Target, a DUF2249 domain-containing protein: MSDATPIPLPESRGCGCSTPATGVPELDARLLPRAVRHAAVLGAFDAVPAGGALDLVTPHRPTPLLRQIAAKLDGQVSVVELEHGADEWRGRITREAVAG

Starting nanobody, numbered sequentially along the chain: EVQLVESGGGLVQPGGSLRLSCTASGMISSIEDMGWYRQAPGNQRELAATIESDGGTIYADSVKGRFTISRDKNTVYLQMNSLKPEDTAVYYCHLDDRLPGGITRYYWGQGTQVTVSS

Predicted complex (target, then binder):
């Protein structure tokens, strides 16, 4: 049993598990195939907790997609446009914490 | 902040009609969209109808021809005709507020119950 510790230690291959997290995570949807883009973006918000945020990058402001995200998250959502260029739109989408 | 107050929900027989209204108040900058989403028990919240600042309307396929959305300033209305049991849901008013600096905020009302049952 050369690779297993008995019980107390998990297998921490790579030792990158403690790498510091950056700030708000980013999803560049321009890198996704068009056929799966909407589903992948919507699915990413399953991982965004109340009070959390995700930065989304697209070719242009994705108004229909933003509204779908707001509907999916059941709570208040806000979007702050970080960049708007010729073929780049970048926005920070925040899932508001539920007050009560 | 913005508050949304819905009214007009209730119990109605199949084939009946209801008219929902929702009034937005508070620190509103520029309304981009207002409208209605609905959520039946066990389902995700889904679009029913929305009206844009230029008057353009969008309806879910399931309600086209039966529901009519309209807006007067900060108040949005949903006329629901030919109601069916599958229209039973909590109806939520929503508002997309466009603020200076590229900010968009999405507001939701507390919801009004619509029940279609014989």
């Amino acid at each position: 049993m050369s690779d297993a510790t008995p019980i107390p230690l998990p297998e921490s291959r790579g030792c990158g598990c403690s790498t510091p997290a950056t700030g708000v995570p980013e999803l560049d949807a321009r890198l996704l195939p068009r056929a799966v883009r909407h589903a992948a973006v919507l699915g990413a918000f399953d991982a965004v907790p109340a009070g959390g945020a995700l930065d989304l990058v697209t070719p242009h402001r994705p108004t229909p997609l933003l509204r779908q995200i707001a509907a999916k998250l059941d709570g208040q959502v806000s979007v702050v446009e970080l960049e708007h260029g010729a073929d780049e739109w970048r926005g920070r989408i925040t899932r508001e914490a539920v007050a009560g | 902040e913005v508050q949304l107050v819905e009214s007009g929900g209730g119990l109605v027989q199949p084939g009946g009609s209801l008219r929902l209204s929702c009034t937005a108040s508070g620190m509103i900058s520029s309304i981009e969209d207002m409208g209605w989403y609905r959520q039946a028990p066990g389902n995700q919240r889904e679009l029913a109808a929305t009206i844009e600042s230029d008057g353009g309307t969008i309806y879910a396929d399931s309600v086209k021809g039966r529901f009519t959305i309209s807006r007067d300033k900060n108040t949005v209305y949903l006329q629901m005709n030919s109601l069916k049991p599958e229209d039973t849901a909590v109806y939520y008013c929503h508002l997309d507020d466009r603020l200076p600096g590229g900010i968009t905020r999405y507001y939701w009302g507390q919801g009004t119950q619509v029940t279609v049952s014989s």

All structures and binding changes described here were predicted by computation, not measured.

## Mutant 1: T104N and Y106R

T104N and Y106R, both in the binder's CDR3 loop, were predicted to diminish binding greatly relative to the starting design. Thr104 had hydrogen-bonded to target Arg61 and paired its backbone with target Val79, while Tyr106 had rested against target Arg67, Ala70, Val77 and Val79. Arginine probably suited that partly nonpolar, positively charged patch poorly, but the mutant could not be placed reliably on the target.

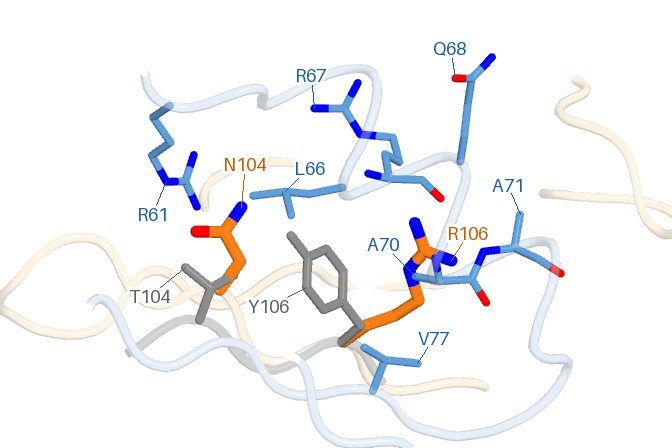
Y106R and T104N on the earlier design's pose, with old side chains gray, new ones orange and target residues, including Arg61, Arg67 and Ala70, blue. Only one of the repeated predictions is pictured each time, with dashes for its possible hydrogen bonds; the discussion ignores those that don't recur across predictions.

## Mutant 2: G101H and G102N

G101H and G102N, also made in the starting CDR3, were predicted to boost binding greatly. His101 only grazed target Val80, much as Gly101 had grazed target Glu81. Asn102 kept the backbone hydrogen bond to Glu81 and added packing against it. Elsewhere, binder Arg105 gained a hydrogen bond to target Ser78, while framework Tyr37 settled against target Arg67 and framework Trp108 bonded to that arginine's backbone.

Replacing flexible glycines may have steadied the loop, though neither mutation was tested alone. Both were carried forward in the best design so far.

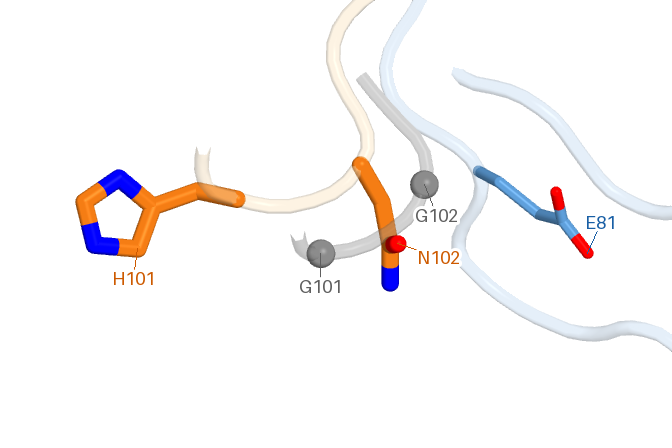
G101H and G102N beside target Glu81.

## Mutant 3: I103L and R105F

With I103L and R105F in CDR3, the modelled interface deteriorated sharply relative to mutant 2. Ile103 had lain against target Val80, and Arg105 had both touched and hydrogen-bonded to target Ser78. A phenylalanine side chain cannot make that bond, which may have mattered, but no dependable binding position emerged to separate the two effects.

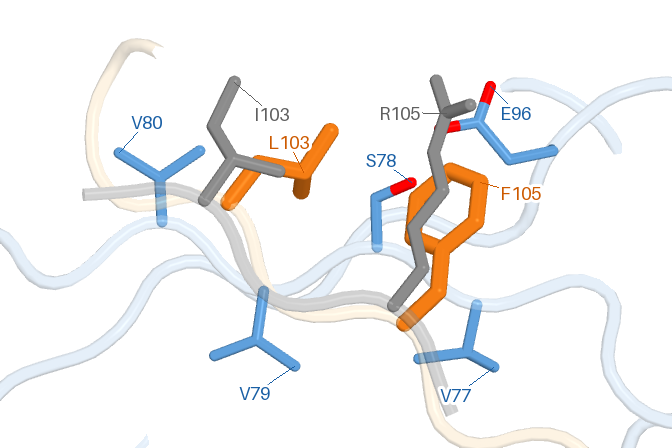
I103L and R105F on the earlier design's pose, near target Val77, Ser78, Val79 and Val80.

## Mutant 4: N102E and Y106F

Combining N102E with Y106F was predicted to diminish binding severely. Glu102 kept the backbone bond to target Glu81 but brought two negative charges together, a likely penalty even though binder Arg98 gained a salt bridge to Glu81. In mutant 2, Tyr106 had nestled against target Leu66, Arg67, Ala70 and Val79 and hydrogen-bonded to target Arg61. Phe106 preserved the packing and added a backbone bond to target Val77 but, lacking a hydroxyl, lost the Arg61 bond. Binder Trp108 also lost its bond to the Arg67 backbone.

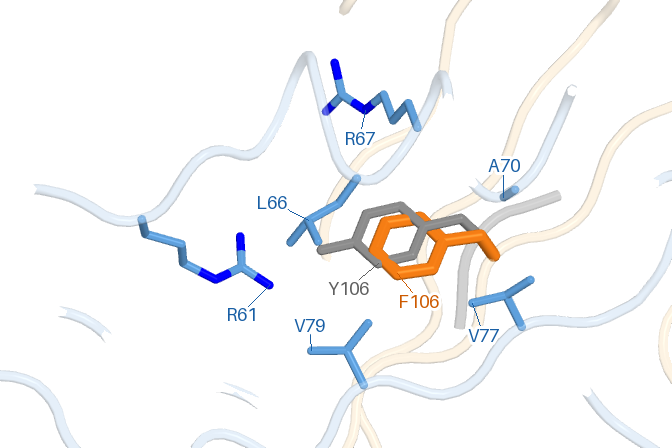
Y106F among target Arg61, Leu66, Arg67, Ala70, Val77 and Val79.

## Mutant 5: T104V and Y106H

T104V and Y106H made the modelled interface deteriorate markedly, leaving no trustworthy placement. Valine resembles threonine in shape but has no hydroxyl to offer target Arg61. Histidine, smaller and more polar than tyrosine, probably covered the patch around target Leu66 and Ala70 less well. Either mutation could have been responsible.

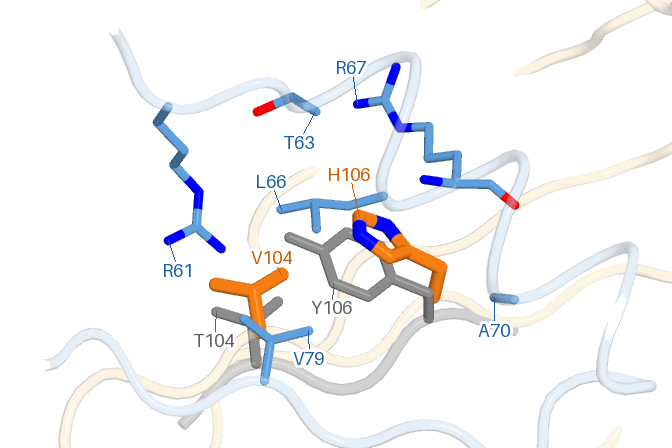
T104V and Y106H on the earlier design's pose, near target Arg61, Leu66, Arg67, Ala70 and Val79.

## Mutant 6: R105E and Y106R

The pair R105E and Y106R was predicted to diminish binding greatly. The first reversed the charge of the side chain lying against target Ser78, and the second again replaced an aromatic ring with a positive charge beside target Arg67. The new contacts could not be established, but the resemblance to mutant 1 suggested that arginine fitted binder position 106 badly.

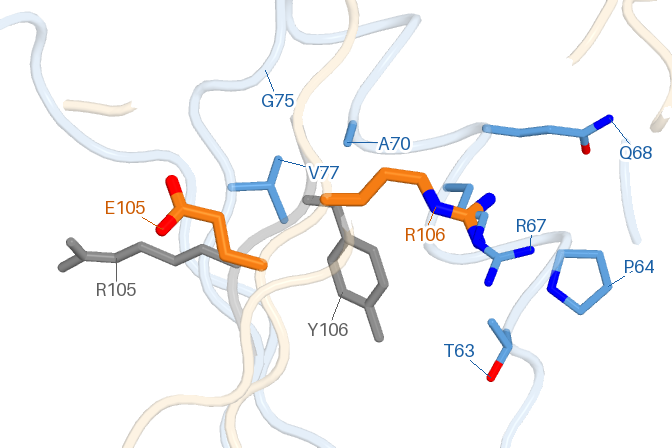
R105E and Y106R on the earlier design's pose, with target residues including Arg67, Gln68, Ala70 and Val77.

## Mutant 7: T104N and Y106F

When T104N accompanied Y106F, the modelled interface deteriorated steeply. Both original residues had hydrogen-bonded to target Arg61. Phe106 had still allowed a defined complex in mutant 4, whereas this mutant had none. That hinted that asparagine, though polar, could not replace threonine, whose branched side chain favors the extended backbone needed to pair with target Val79.

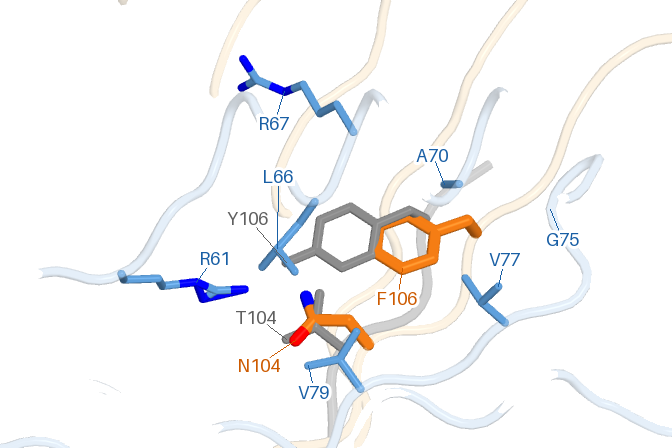
T104N and Y106F near target Arg61, Leu66, Arg67, Ala70 and Val79.

## Mutant 8: H101S and Y106W

H101S with Y106W was predicted to diminish binding by a wide margin. His101 had made only glancing contact with target Val80, so the well-packed Tyr106 seemed the likelier source of the loss. Tryptophan may have been too bulky for the space between the target's helix and strand, although the mutant's position was too uncertain to show this.

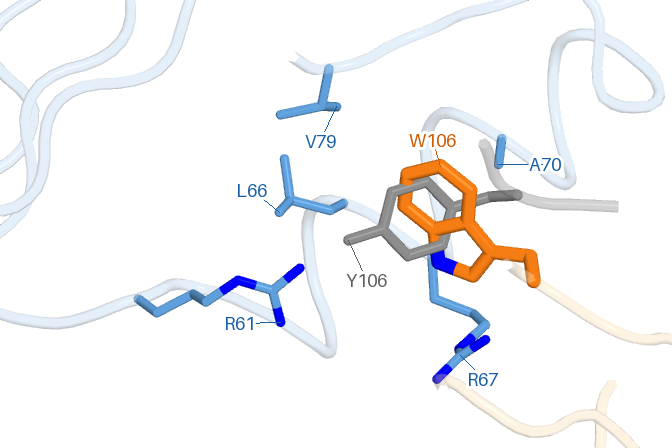
Y106W beside target Arg61, Leu66, Arg67, Ala70 and Val79.

## Mutant 9: D96V and Y106F

With D96V and Y106F, the modelled interface deteriorated clearly, though less than in the earlier losses. Asp96 in CDR3 had formed a salt bridge with target Arg67, while Val96 found no lasting partner. Phe106 stayed against the helix and made a backbone bond to target Val77, but lost the bond to target Arg61.

Binder Tyr37 and His94 came away from Arg67, and binder Arg105 lost its bond to target Ser78. New salt bridges, from binder Glu32 to Arg61 and binder Glu52 to Arg67, may have partly compensated.

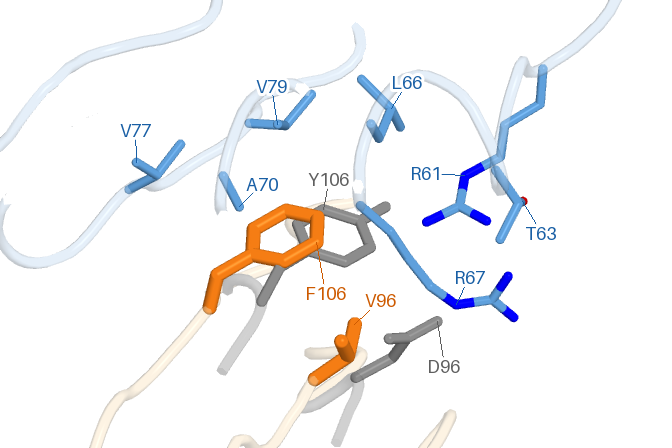
D96V and Y106F with target residues including Arg61, Leu66, Arg67, Ala70 and Val77.

## Mutant 10: N102G and I103R

N102G and I103R were predicted to diminish binding heavily, and gave no reliable complex. Restoring glycine removed the side chain that had leaned on target Glu81, while arginine put a charge where Ile103 had met the nonpolar target Val80. Because the starting design had docked with Gly102, arginine probably contributed to the loss.

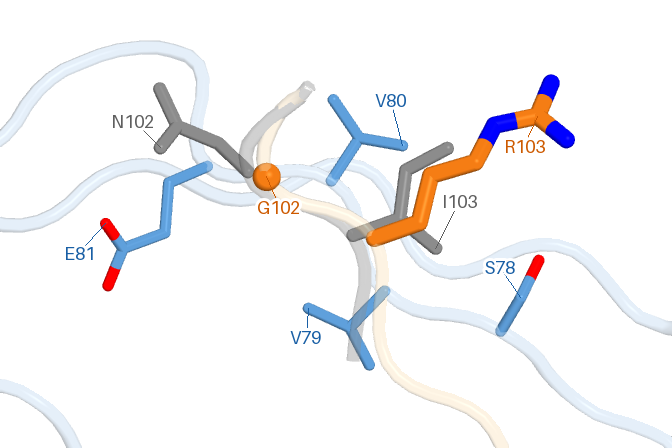
N102G and I103R along target Ser78, Val79, Val80 and Glu81.

## Mutant 11: H94W and T104E

After H94W and T104E, the modelled interface deteriorated drastically. His94, at the base of CDR3, had rested on target Arg67, where tryptophan may have caused crowding. Glu104 could in principle have paired with target Arg61, Thr104's hydrogen-bond partner, but no credible arrangement emerged. Offering an opposite charge was not enough in this combination.

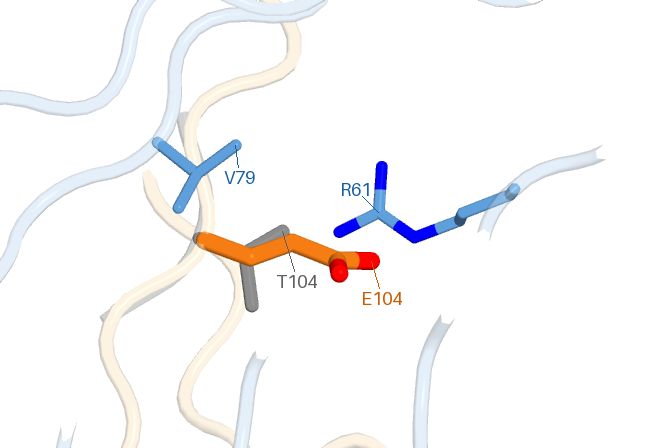
T104E on the earlier design's pose, beside target Arg61 and Val79.

## Mutant 12: D96G and R98G

The CDR3 mutations D96G and R98G were predicted to diminish binding greatly. They removed both Asp96's salt bridge to target Arg67 and Arg98's positive charge near target Arg61, and neither glycine kept a steady contact. Binder Tyr106 lost its bond to Arg61, and binder Trp108 lost its hold on Arg67.

Binder Glu32, Asp33 and Tyr37 gained contacts with target Arg61, Arg67 and Ala71, respectively. The missing salt bridge and a looser loop probably outweighed those gains and any relief from repulsion.

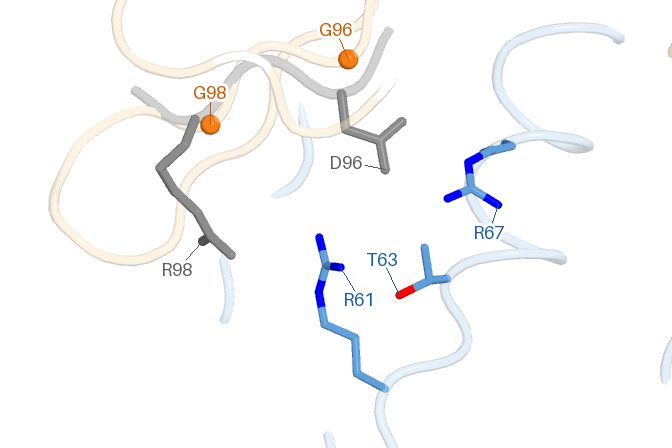
D96G and R98G near target Arg61, Thr63 and Arg67.

## Mutant 13: N102G and Y106F

Pairing N102G with Y106F caused the modelled interface to deteriorate severely. The mutations removed the side chain touching target Glu81 and the hydroxyl available to target Arg61. Each replacement residue had appeared in a defined complex before, yet this mutant could not be positioned with confidence, suggesting that their costs accumulated.

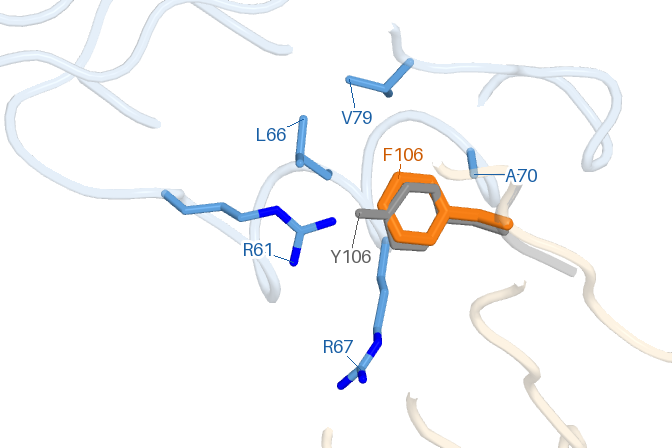
Y106F with target Arg61, Leu66, Arg67, Ala70 and Val79.

## Mutant 14: D96L and I103R

D96L and I103R were predicted to diminish binding sharply. Leucine could not replace Asp96's salt bridge to target Arg67, and arginine was again an unlikely substitute for Ile103 against target Val80. Both sites thus seemed chemically mismatched, although no dependable structure showed which mattered more. Mutant 2 remained the best design so far.

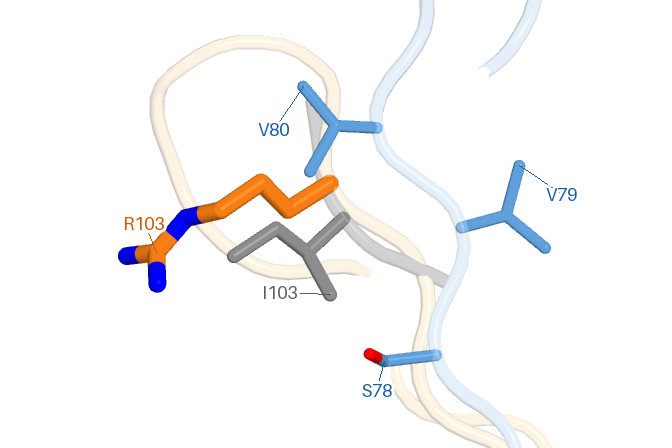
I103R beside target Ser78, Val79 and Val80.

## Mutant 15: R98Y and I103L

With R98Y and I103L, the modelled interface improved. Arg98 had held its positive charge close to target Arg61, whereas neutral Tyr98 merely brushed that residue. Leu103 lay against target Ser78, where Ile103 had contacted target Val80.

Tyrosine may have relieved repulsion without the flexibility that glycine brought to mutant 12, though neither mutation could be credited alone. Leucine's acceptance here also pointed to R105F as the likelier problem in mutant 3. Both new mutations were carried forward.

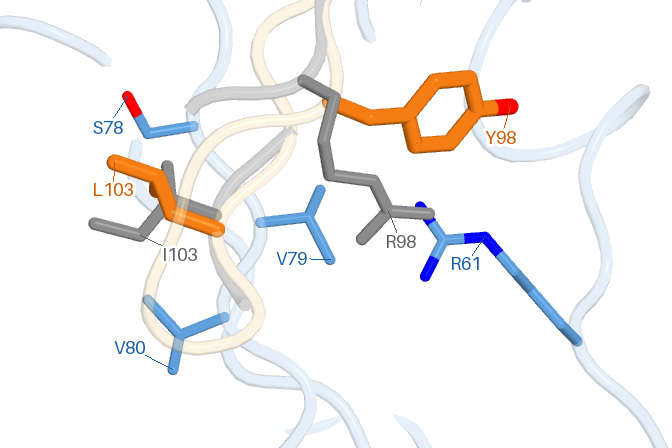
R98Y and I103L near target Arg61, Ser78, Val79 and Val80.

## Mutant 16: D33L and T104V

D33L and T104V were predicted to diminish binding greatly relative to mutant 15. Asp33 in CDR1 had formed a salt bridge with target Arg67, and Thr104 had hydrogen-bonded to target Arg61. Nonpolar side chains could supply neither interaction, which plausibly explained why the mutant found no convincing position on the target.

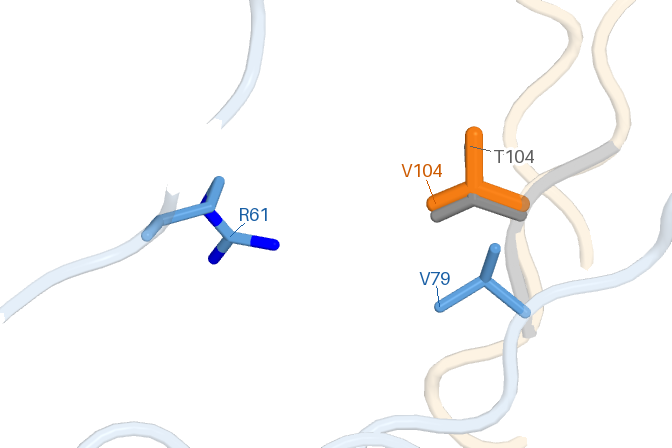
T104V beside target Arg61 and Val79.

## The final design and what the predictions favored

The best design overall was mutant 15, carrying R98Y, G101H, G102N and I103L. It was predicted to bind far better than the starting nanobody, with moderate confidence in its modelled interface.

Final sequence: EVQLVESGGGLVQPGGSLRLSCTASGMISSIEDMGWYRQAPGNQRELAATIESDGGTIYADSVKGRFTISRDKNTVYLQMNSLKPEDTAVYYCHLDDYLPHNLTRYYWGQGTQVTVSS

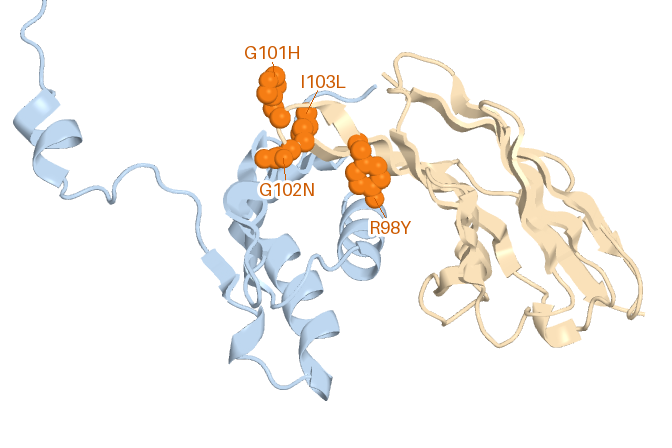
The whole final complex, with the target pale blue, the binder pale orange and side chains that differ from the start shown as orange spheres.

The predictions favored a CDR3 running along the target's strand, with binder Asn102, Thr104 and Tyr106 making backbone hydrogen bonds to target Glu81, Val79 and Val77, respectively. The preferred side chains were a small, hydroxyl-bearing threonine at 104 and a tyrosine at 106, both bonding to target Arg61, with the ring covering target Leu66, Arg67, Ala70 and Val79. Every mutant that changed either fared worse, although each carried two mutations. Along the same stretch, the predictions favored neutral Asn102, an aliphatic residue at 103, and Arg105 bonding to target Ser78.

On the helix, target Arg67 was best served by acidic side chains at binder positions 33 and 96 and the rings of binder Tyr37, His94 and Trp108. Framework Arg45 added contacts with target Gln68 and Ala71.

The predictions argued against removing those acids, adding glycines to CDR3, or placing arginine at binder position 103 or 106. They also favored keeping like charges apart, with no acid at binder position 102 beside target Glu81 and a neutral residue such as tyrosine at binder position 98 beside target Arg61.